The starting design was a nanobody (VHH) that lay across a helical face of its target, the E component of the type III secretion system needle from Paraburkholderia. All structures and binding effects described here were predicted by a model, and experiments might show otherwise.

Target: MNLDDEMRDLRQADDAISAAQSRIGRQFELLQALDRDGHNTGQAEKLLAEMQKALQVMIQYRATIAAAIDSIKAKKL

Starting nanobody: QVQLVETGGGLVQAGGSLRLSCAASGSTSSINAMGWFRQAPGKEREFVATISWVFGFTYYADSVKGRFTISRDNGKNMVYLQMHSLKPEDTAIYYCAASDRYNVSRPSSADYWGQGTQVTVSS

Backbone model:
């Protein structure tokens, strides 16, 4: 077990999550703009749903890294 | 069925602040977006702000950007509208709205409505 490796992986996961949140935020804005203008929203809704599913997977992966870090720290006590 | 109840309206001086709350109850697991609309006397109901339910992405009408903040508390099934720098033209009945879809930026996109809460901004 290597705390430095897990901390690096956590930072990488956080960066990826932040980037995904930014992209989904822009997609949500596009969806609302289409909705306000009365345009078809079906494709934008489908893409938003898929992007949110991917984000949930990334968040779950981050949780496994955080648990590994907690386990390493608990053993040092 | 989903029931929406707004609270927090009232009288406030121009430049003041007010926080609206919307409680959702019933079959709320189907909701993907919630938002706020408003209707001034003699005008059409207009979009104010929307928030996606799970991840909290937001979208604002241009007239309220920088002054209003929409937020949610999924654990309590609550949506809030924090209003700052209020102007007399913000005077309206404010309606909470919800949608089973992600679109809730025009009245026809909303699936559920509250009964509204009055906000009056005086000079």

With each chain numbered sequentially, CDR2 residues T50, S52, F57 and Y59 gathered around target F28, while binder F55 rested on target Q52, L55 and Q56. In CDR3, R101 and R106 formed salt bridges with target E45 and D35, respectively, and binder Y102 lay against target L31, L48, A49 and Q52. Each variant was made from the incumbent, the best nanobody up to that point, and compared with it.

S52→T + R106→I was predicted to be beneficial and became the incumbent. In CDR2, S52 had touched target F28, whereas T52 hydrogen-bonded to and packed against target Q52. In CDR3, I106 gave up the salt bridge to target D35 and lay against target L31, D35 and T41, a partly nonpolar patch that plausibly suited isoleucine. The pose also shifted, bringing binder V54 onto target Q56, and neither mutation could be credited separately.

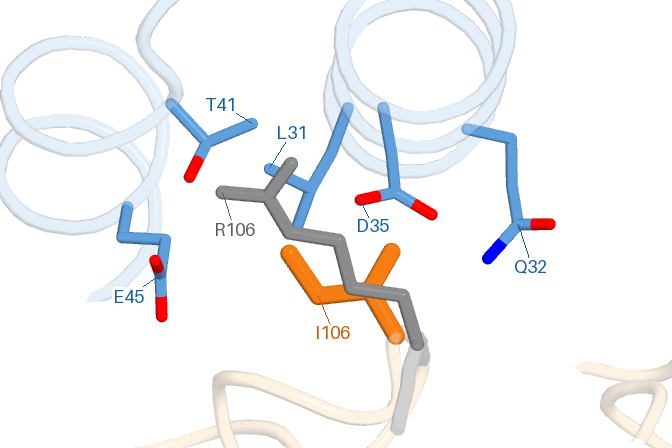
R106→I is shown near target L31, D35 and T41, with the old binder laid onto the new pose, the old side chain gray, the new one orange and target residues blue. These views use one predicted model apiece and draw its polar contacts as dashes; only those that persist from model to model count as bonds in the text.

F55→I + Y102→F outperformed the incumbent in silico and was carried forward. In the shifted pose, binder F55 had reached only target L55 and I59; isoleucine kept both and added target Q52 and Q56. Binder F102, lacking the tyrosine hydroxyl, lost packing on target Q52 but retained its backbone hydrogen bond there and its contacts with target A49 and K53. The broader fit of isoleucine may have helped, although the mutations were not separated.

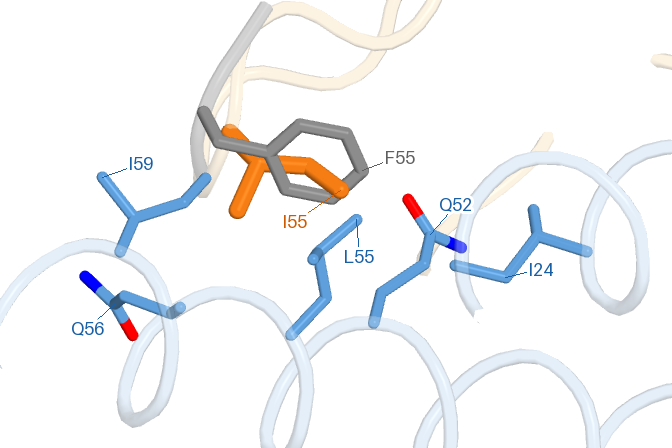
F55→I is shown with target Q52, L55, Q56 and I59.

With R101→Y + S109→H, computed binding went down sharply. The salt bridge from binder R101 to target E45 disappeared, and the tyrosine found no stable partner. Farther along CDR3, H109 hydrogen-bonded to and packed against target E45, which serine had only grazed. A mostly neutral histidine was probably a poor substitute for the lost charge pair.

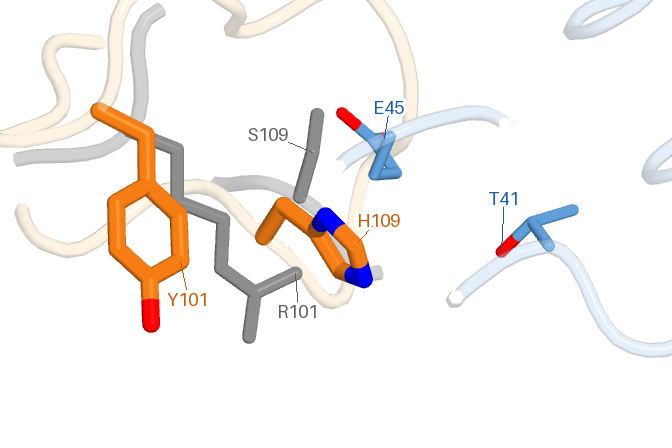
R101→Y + S109→H is shown beside target T41 and E45.

R101→K + S105→F was much less likely to bind, by the model. No reliable pose emerged, so it was unclear whether lysine could preserve the salt bridge to target E45. Binder S105 had sat against target F28 with its backbone bonded to target Q32, and a phenyl ring may have been too large for so close an approach.

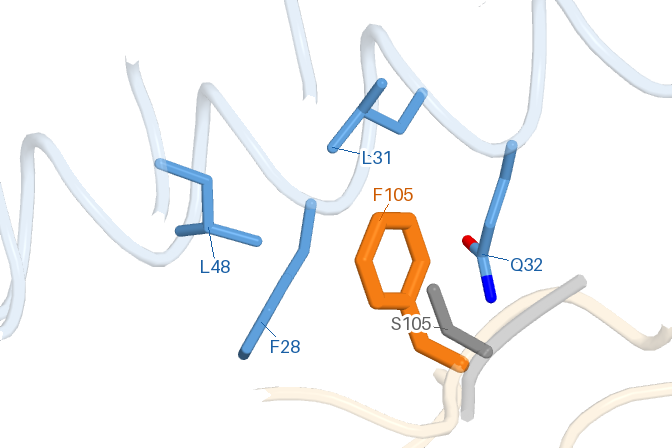
S105→F is shown among target F28, L31, Q32 and L48.

N103→R + S105→Y was predicted to be strongly deleterious, and the model could not place the nanobody with confidence. Binder N103 had packed against target F28 and L48 while hydrogen-bonding to target E45. Both mutations put large side chains where small ones had met the target, so crowding of CDR3 was a reasonable inference.

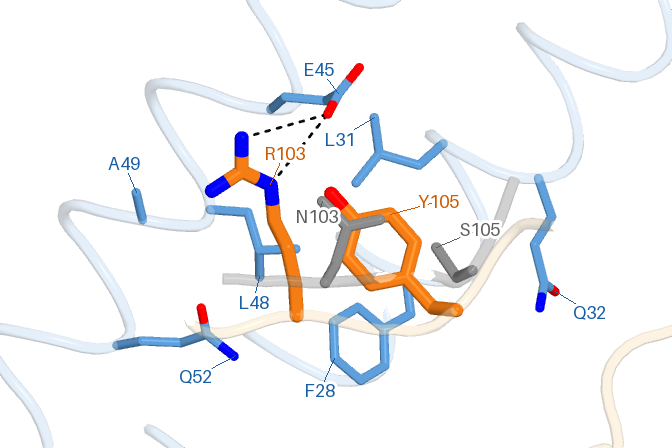
N103→R + S105→Y is shown with target F28, Q32, E45 and L48.

T50→V + F57→M underperformed in silico. Valine kept the threonine's contact with target F28. Methionine still reached target Q21 and I24 but traded target F28 for target L55, and binder N103 also lost touch with target F28. Reduced packing around that aromatic ring offered a possible explanation, though the valine could also have contributed.

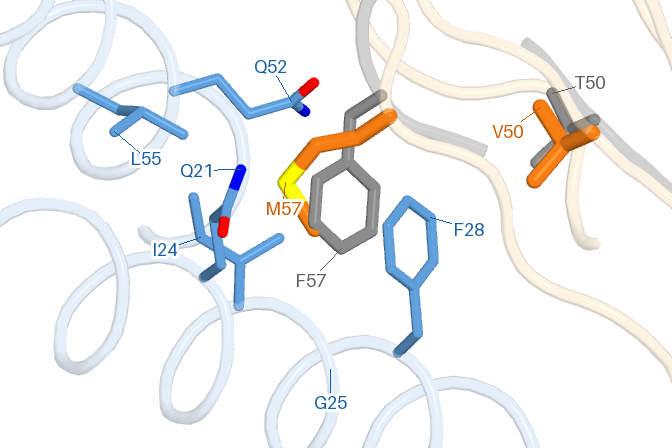
T50→V + F57→M is shown near target Q21, I24, F28 and L55.

T50→S + I55→V was predicted to weaken binding. Each mutation removed one carbon from a CDR2 side chain. Serine scarcely reached target F28, and valine lost target Q52 while keeping target L55, Q56 and I59. Either shortening could have loosened the fit.

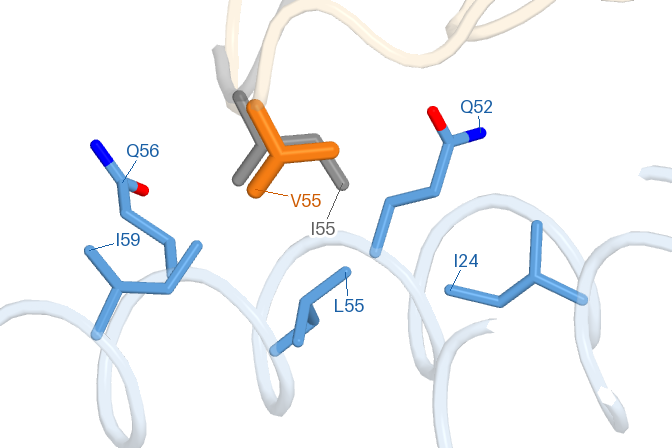
I55→V is shown against target Q52, L55, Q56 and I59.

For T52→V + F57→Q, computed binding fell steeply. Valine resembles threonine in shape but has no hydroxyl, and the hydrogen bond to target Q52 was lost. Binder Q57 gained a hydrogen bond to target Q21 but left the hydrophobic target residues I24 and F28. Elsewhere, binder D62 came near the like-charged target E29. The variant thus gave up both a polar anchor and nonpolar packing, and either may have mattered.

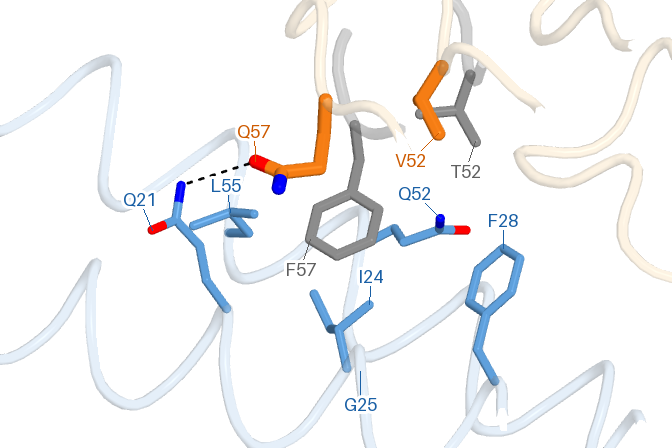
T52→V + F57→Q is shown with target Q21, I24, F28 and Q52.

I106→R, which restored the starting residue, was predicted to weaken binding greatly. The isoleucine had covered target L31, D35 and T41; with arginine, no trustworthy pose was obtained. This single mutation showed that the model preferred isoleucine in this background, but left no new contacts to explain why.

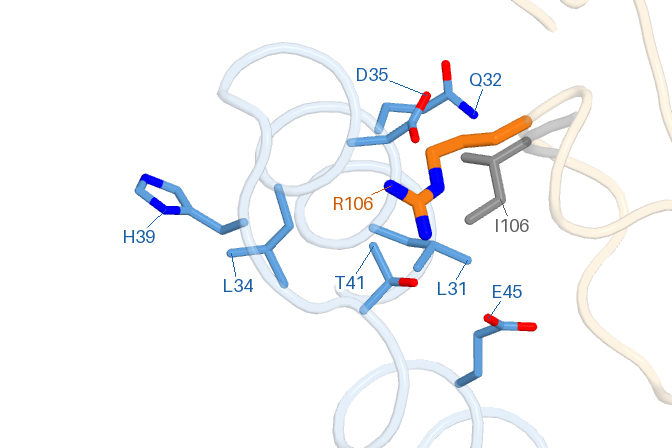
I106→R is shown near target L31, D35 and T41, with the variant laid onto the earlier design's pose.

N103→I + I106→R underperformed by a wide margin in silico. The nanobody shifted, and its R106 formed a salt bridge with target D35 and a hydrogen bond to that residue's backbone. Binder I103 lay against target F28, L31, Q32 and D35, without the asparagine's bond to target E45. Binder T52 also lost target Q52, and binder T50 lost target F28. The new contacts apparently did not repay those disrupted in both loops.

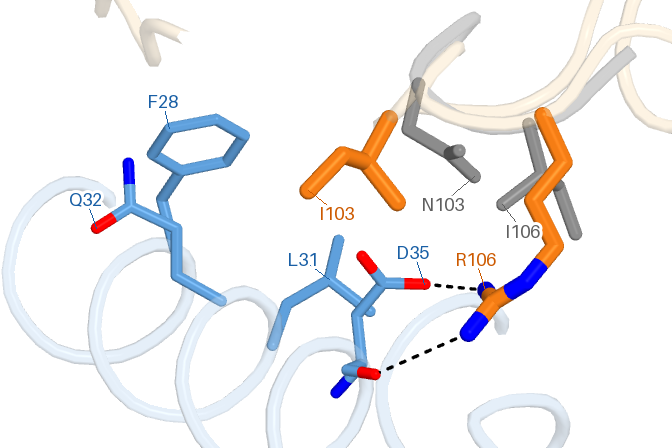
N103→I + I106→R is shown with target F28, L31, Q32 and D35, with the old binder laid onto the new pose.

T50→K + F57→M made binding far less likely, by the model, and left the arrangement of the complex uncertain. Both original side chains had touched target F28. A long, charged lysine was probably hard to accommodate beside that ring, although its effect could not be separated from that of the methionine.

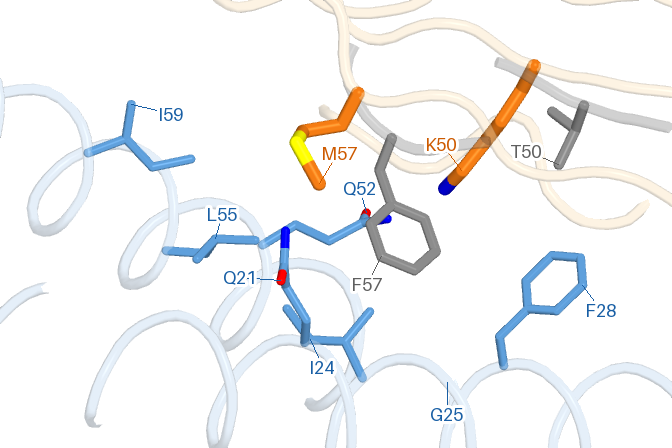
T50→K + F57→M is shown near target Q21, I24, F28 and L55.

N103→F + S105→T was predicted to be highly deleterious, and no dependable binding geometry was found. Phenylalanine could not supply the asparagine's side-chain hydrogen bond to target E45, and both mutations added bulk near target F28. Lost polarity and crowding were both plausible causes.

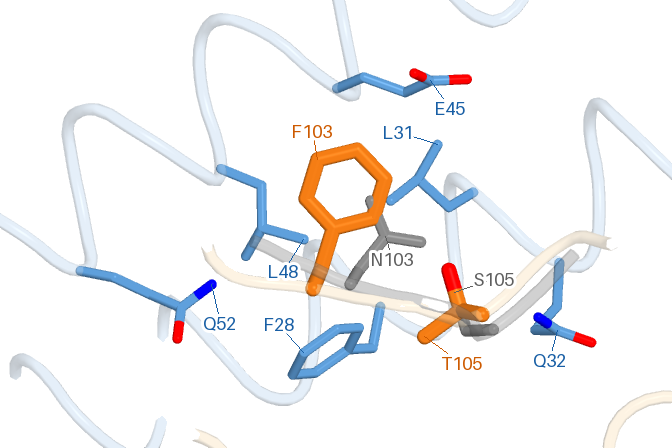
N103→F + S105→T is shown among target F28, Q32, E45 and L48.

I55→N was predicted to strengthen binding and joined T52, F102 and I106 in the incumbent. Isoleucine had only packed against the target helix. Asparagine hydrogen-bonded to both the backbone and the side chain of target Q52, kept contact with target L55 and Q56, and released target I59. At similar size, an amide able to pair with the glutamine seemed more valuable than additional hydrophobic contact.

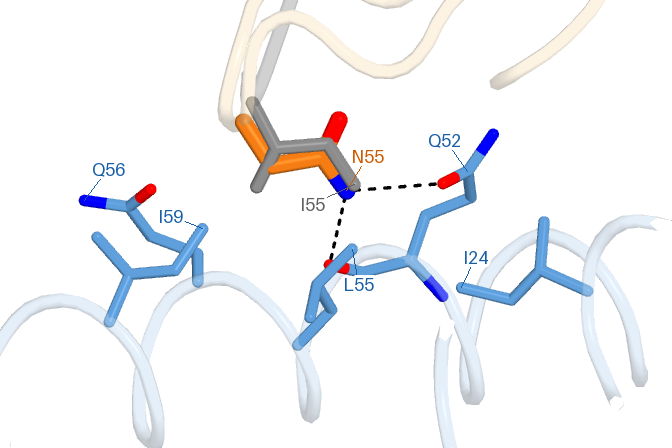
I55→N is shown beside target Q52, L55, Q56 and I59.

When I106→R was made in this new incumbent, computed binding dropped markedly. This time a pose was obtained, with the arginine forming salt bridges to target D35 and E45 but no longer touching target L31 or T41. The result suggested that covering this patch mattered more than pairing with the charges around it.

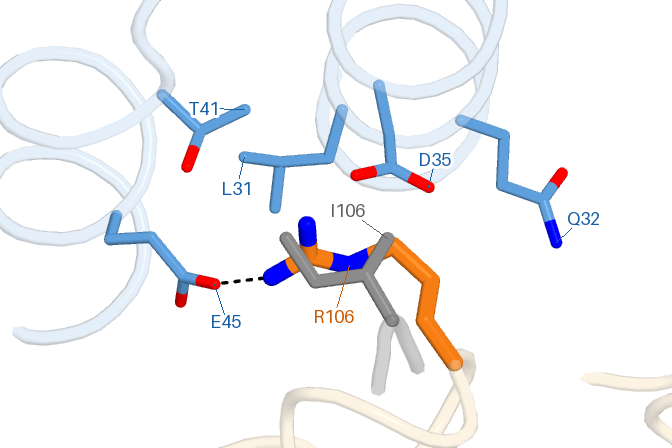
I106→R is shown with target L31, D35, T41 and E45.

N55→L greatly underperformed the incumbent in silico. Leucine packed against target L55 and I59 but could not reproduce the asparagine's hydrogen bonds to target Q52. Binder T52 lost its hold on that glutamine as well, suggesting that the two polar CDR2 residues worked together.

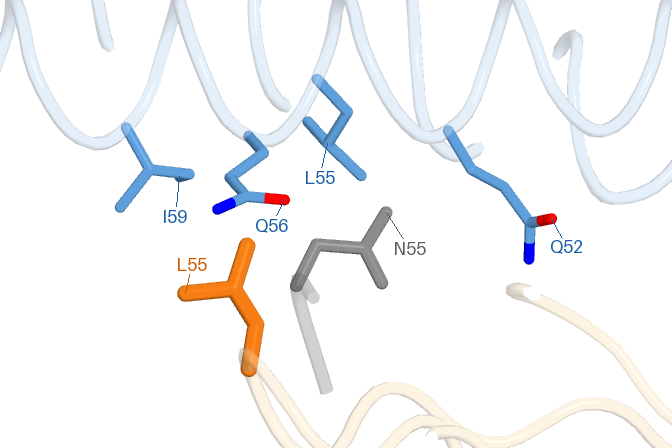
N55→L is shown against target Q52, L55, Q56 and I59.

T52→D was predicted to be deleterious. Aspartate still hydrogen-bonded to target Q52, but the threonine's packing was gone, as was the backbone bond from binder F102 to the same glutamine. A hydrogen bond alone appeared insufficient here; threonine also offered a methyl group and carried no charge to desolvate.

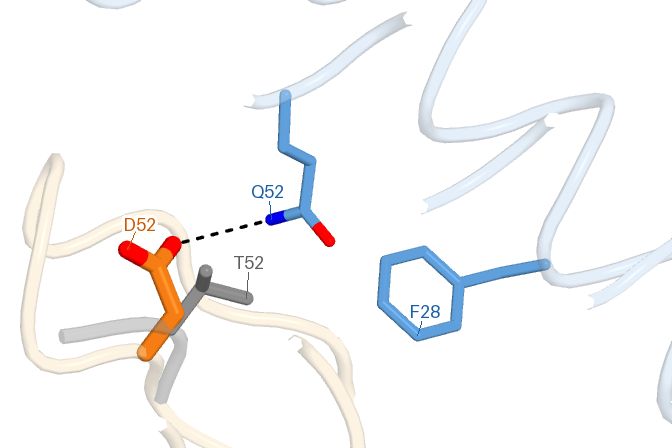
T52→D is shown near target F28 and Q52.

F57→H was less likely to bind, by the model. Histidine retained contact with target Q21, I24 and F28 and added target L55, so the local contacts did not explain the decline. Its more polar ring may have suited this largely hydrophobic patch less well, and binder F102 again lost its backbone bond to target Q52.

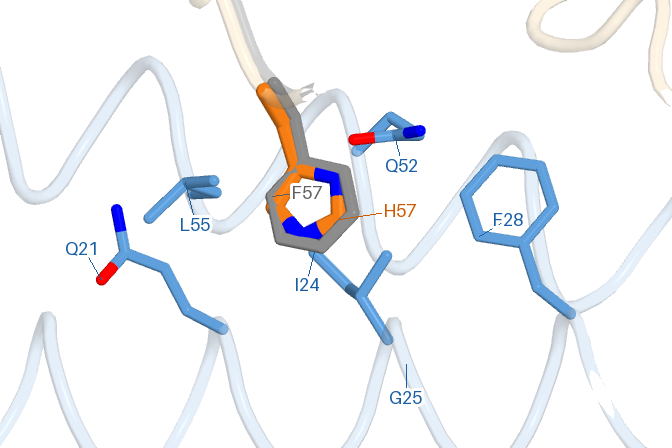
F57→H is shown among target Q21, I24, F28 and L55.

S105→T lowered computed binding. Threonine kept the serine's contacts and added packing on target Q32, while binder S109 gained a hydrogen bond to target E45. However, binder N103 left target F28, binder Y59 left target E29, and binder F102 lost its backbone bond to target Q52. Even one added methyl group seemed enough to unsettle neighboring contacts.

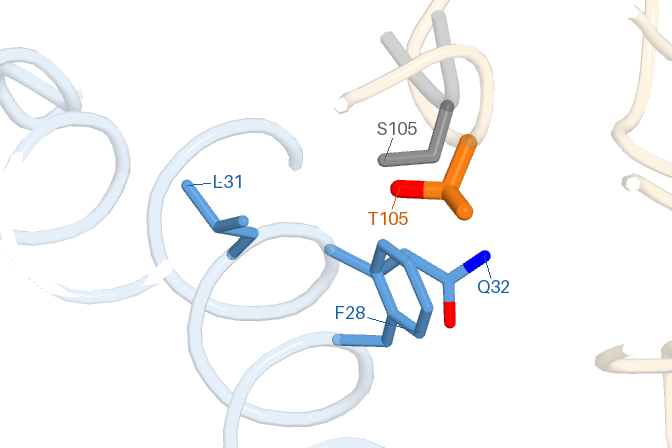
S105→T is shown beside target F28, L31 and Q32.

T50→P + F102→L was predicted to weaken binding severely. Proline still touched target F28. Leucine stayed on target Q52 and K53 but lost target A49 and the backbone bond to target Q52. New contacts from framework residue F47 to target F28 and Q32 did not compensate. Loss of the aromatic ring, backbone strain from proline, or both could have been responsible.

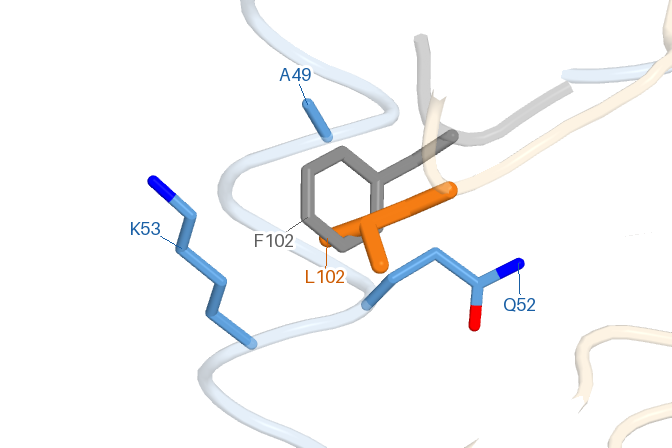
F102→L is shown with target A49, Q52 and K53.

The best design overall carried S52→T + F55→N + Y102→F + R106→I. It far outperformed the starting nanobody in silico, and its interface was predicted with confidence.

Final nanobody: QVQLVETGGGLVQAGGSLRLSCAASGSTSSINAMGWFRQAPGKEREFVATITWVNGFTYYADSVKGRFTISRDNGKNMVYLQMHSLKPEDTAIYYCAASDRFNVSIPSSADYWGQGTQVTVSS

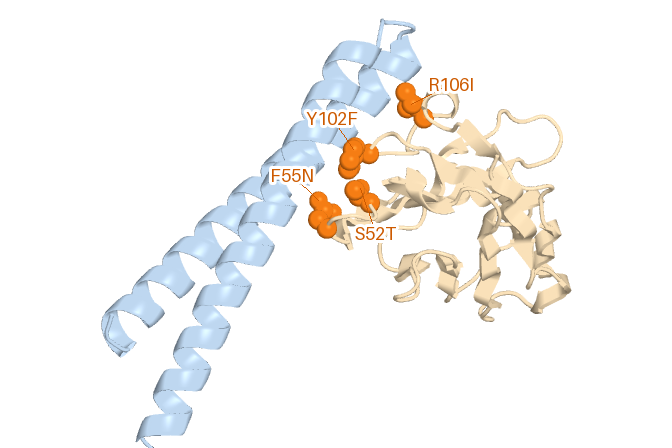
The whole final complex is shown with the target pale blue, the binder pale orange and the side chains that differ from the start as orange spheres.

Taken together, the predictions favored a binder that surrounded target Q52 with hydrogen bonds, supplied by the neutral side chains of T52 and N55 and the backbone of F102. Around target F28 and I24, they favored a nonpolar aromatic ring at binder position 57, with binder T50, Y59, N103 and S105 completing the packing on target F28. The patch at target L31, D35 and T41 was better served by isoleucine than by arginine at binder position 106. Target E45 remained paired with binder R101 and N103, although these two, like binder positions 50 and 102, were only ever mutated alongside another residue.

The predictions argued against enlarging binder S105, placing aspartate at binder position 52 or leucine at 55, and making binder position 57 more polar. On the weaker evidence of paired mutations, they also disfavored bulk at binder position 103 and replacement of binder T50 or R101. Added salt bridges or packing generally brought no predicted benefit when they cost the hydrogen bonds to target Q52 or the nonpolar cover over target L31.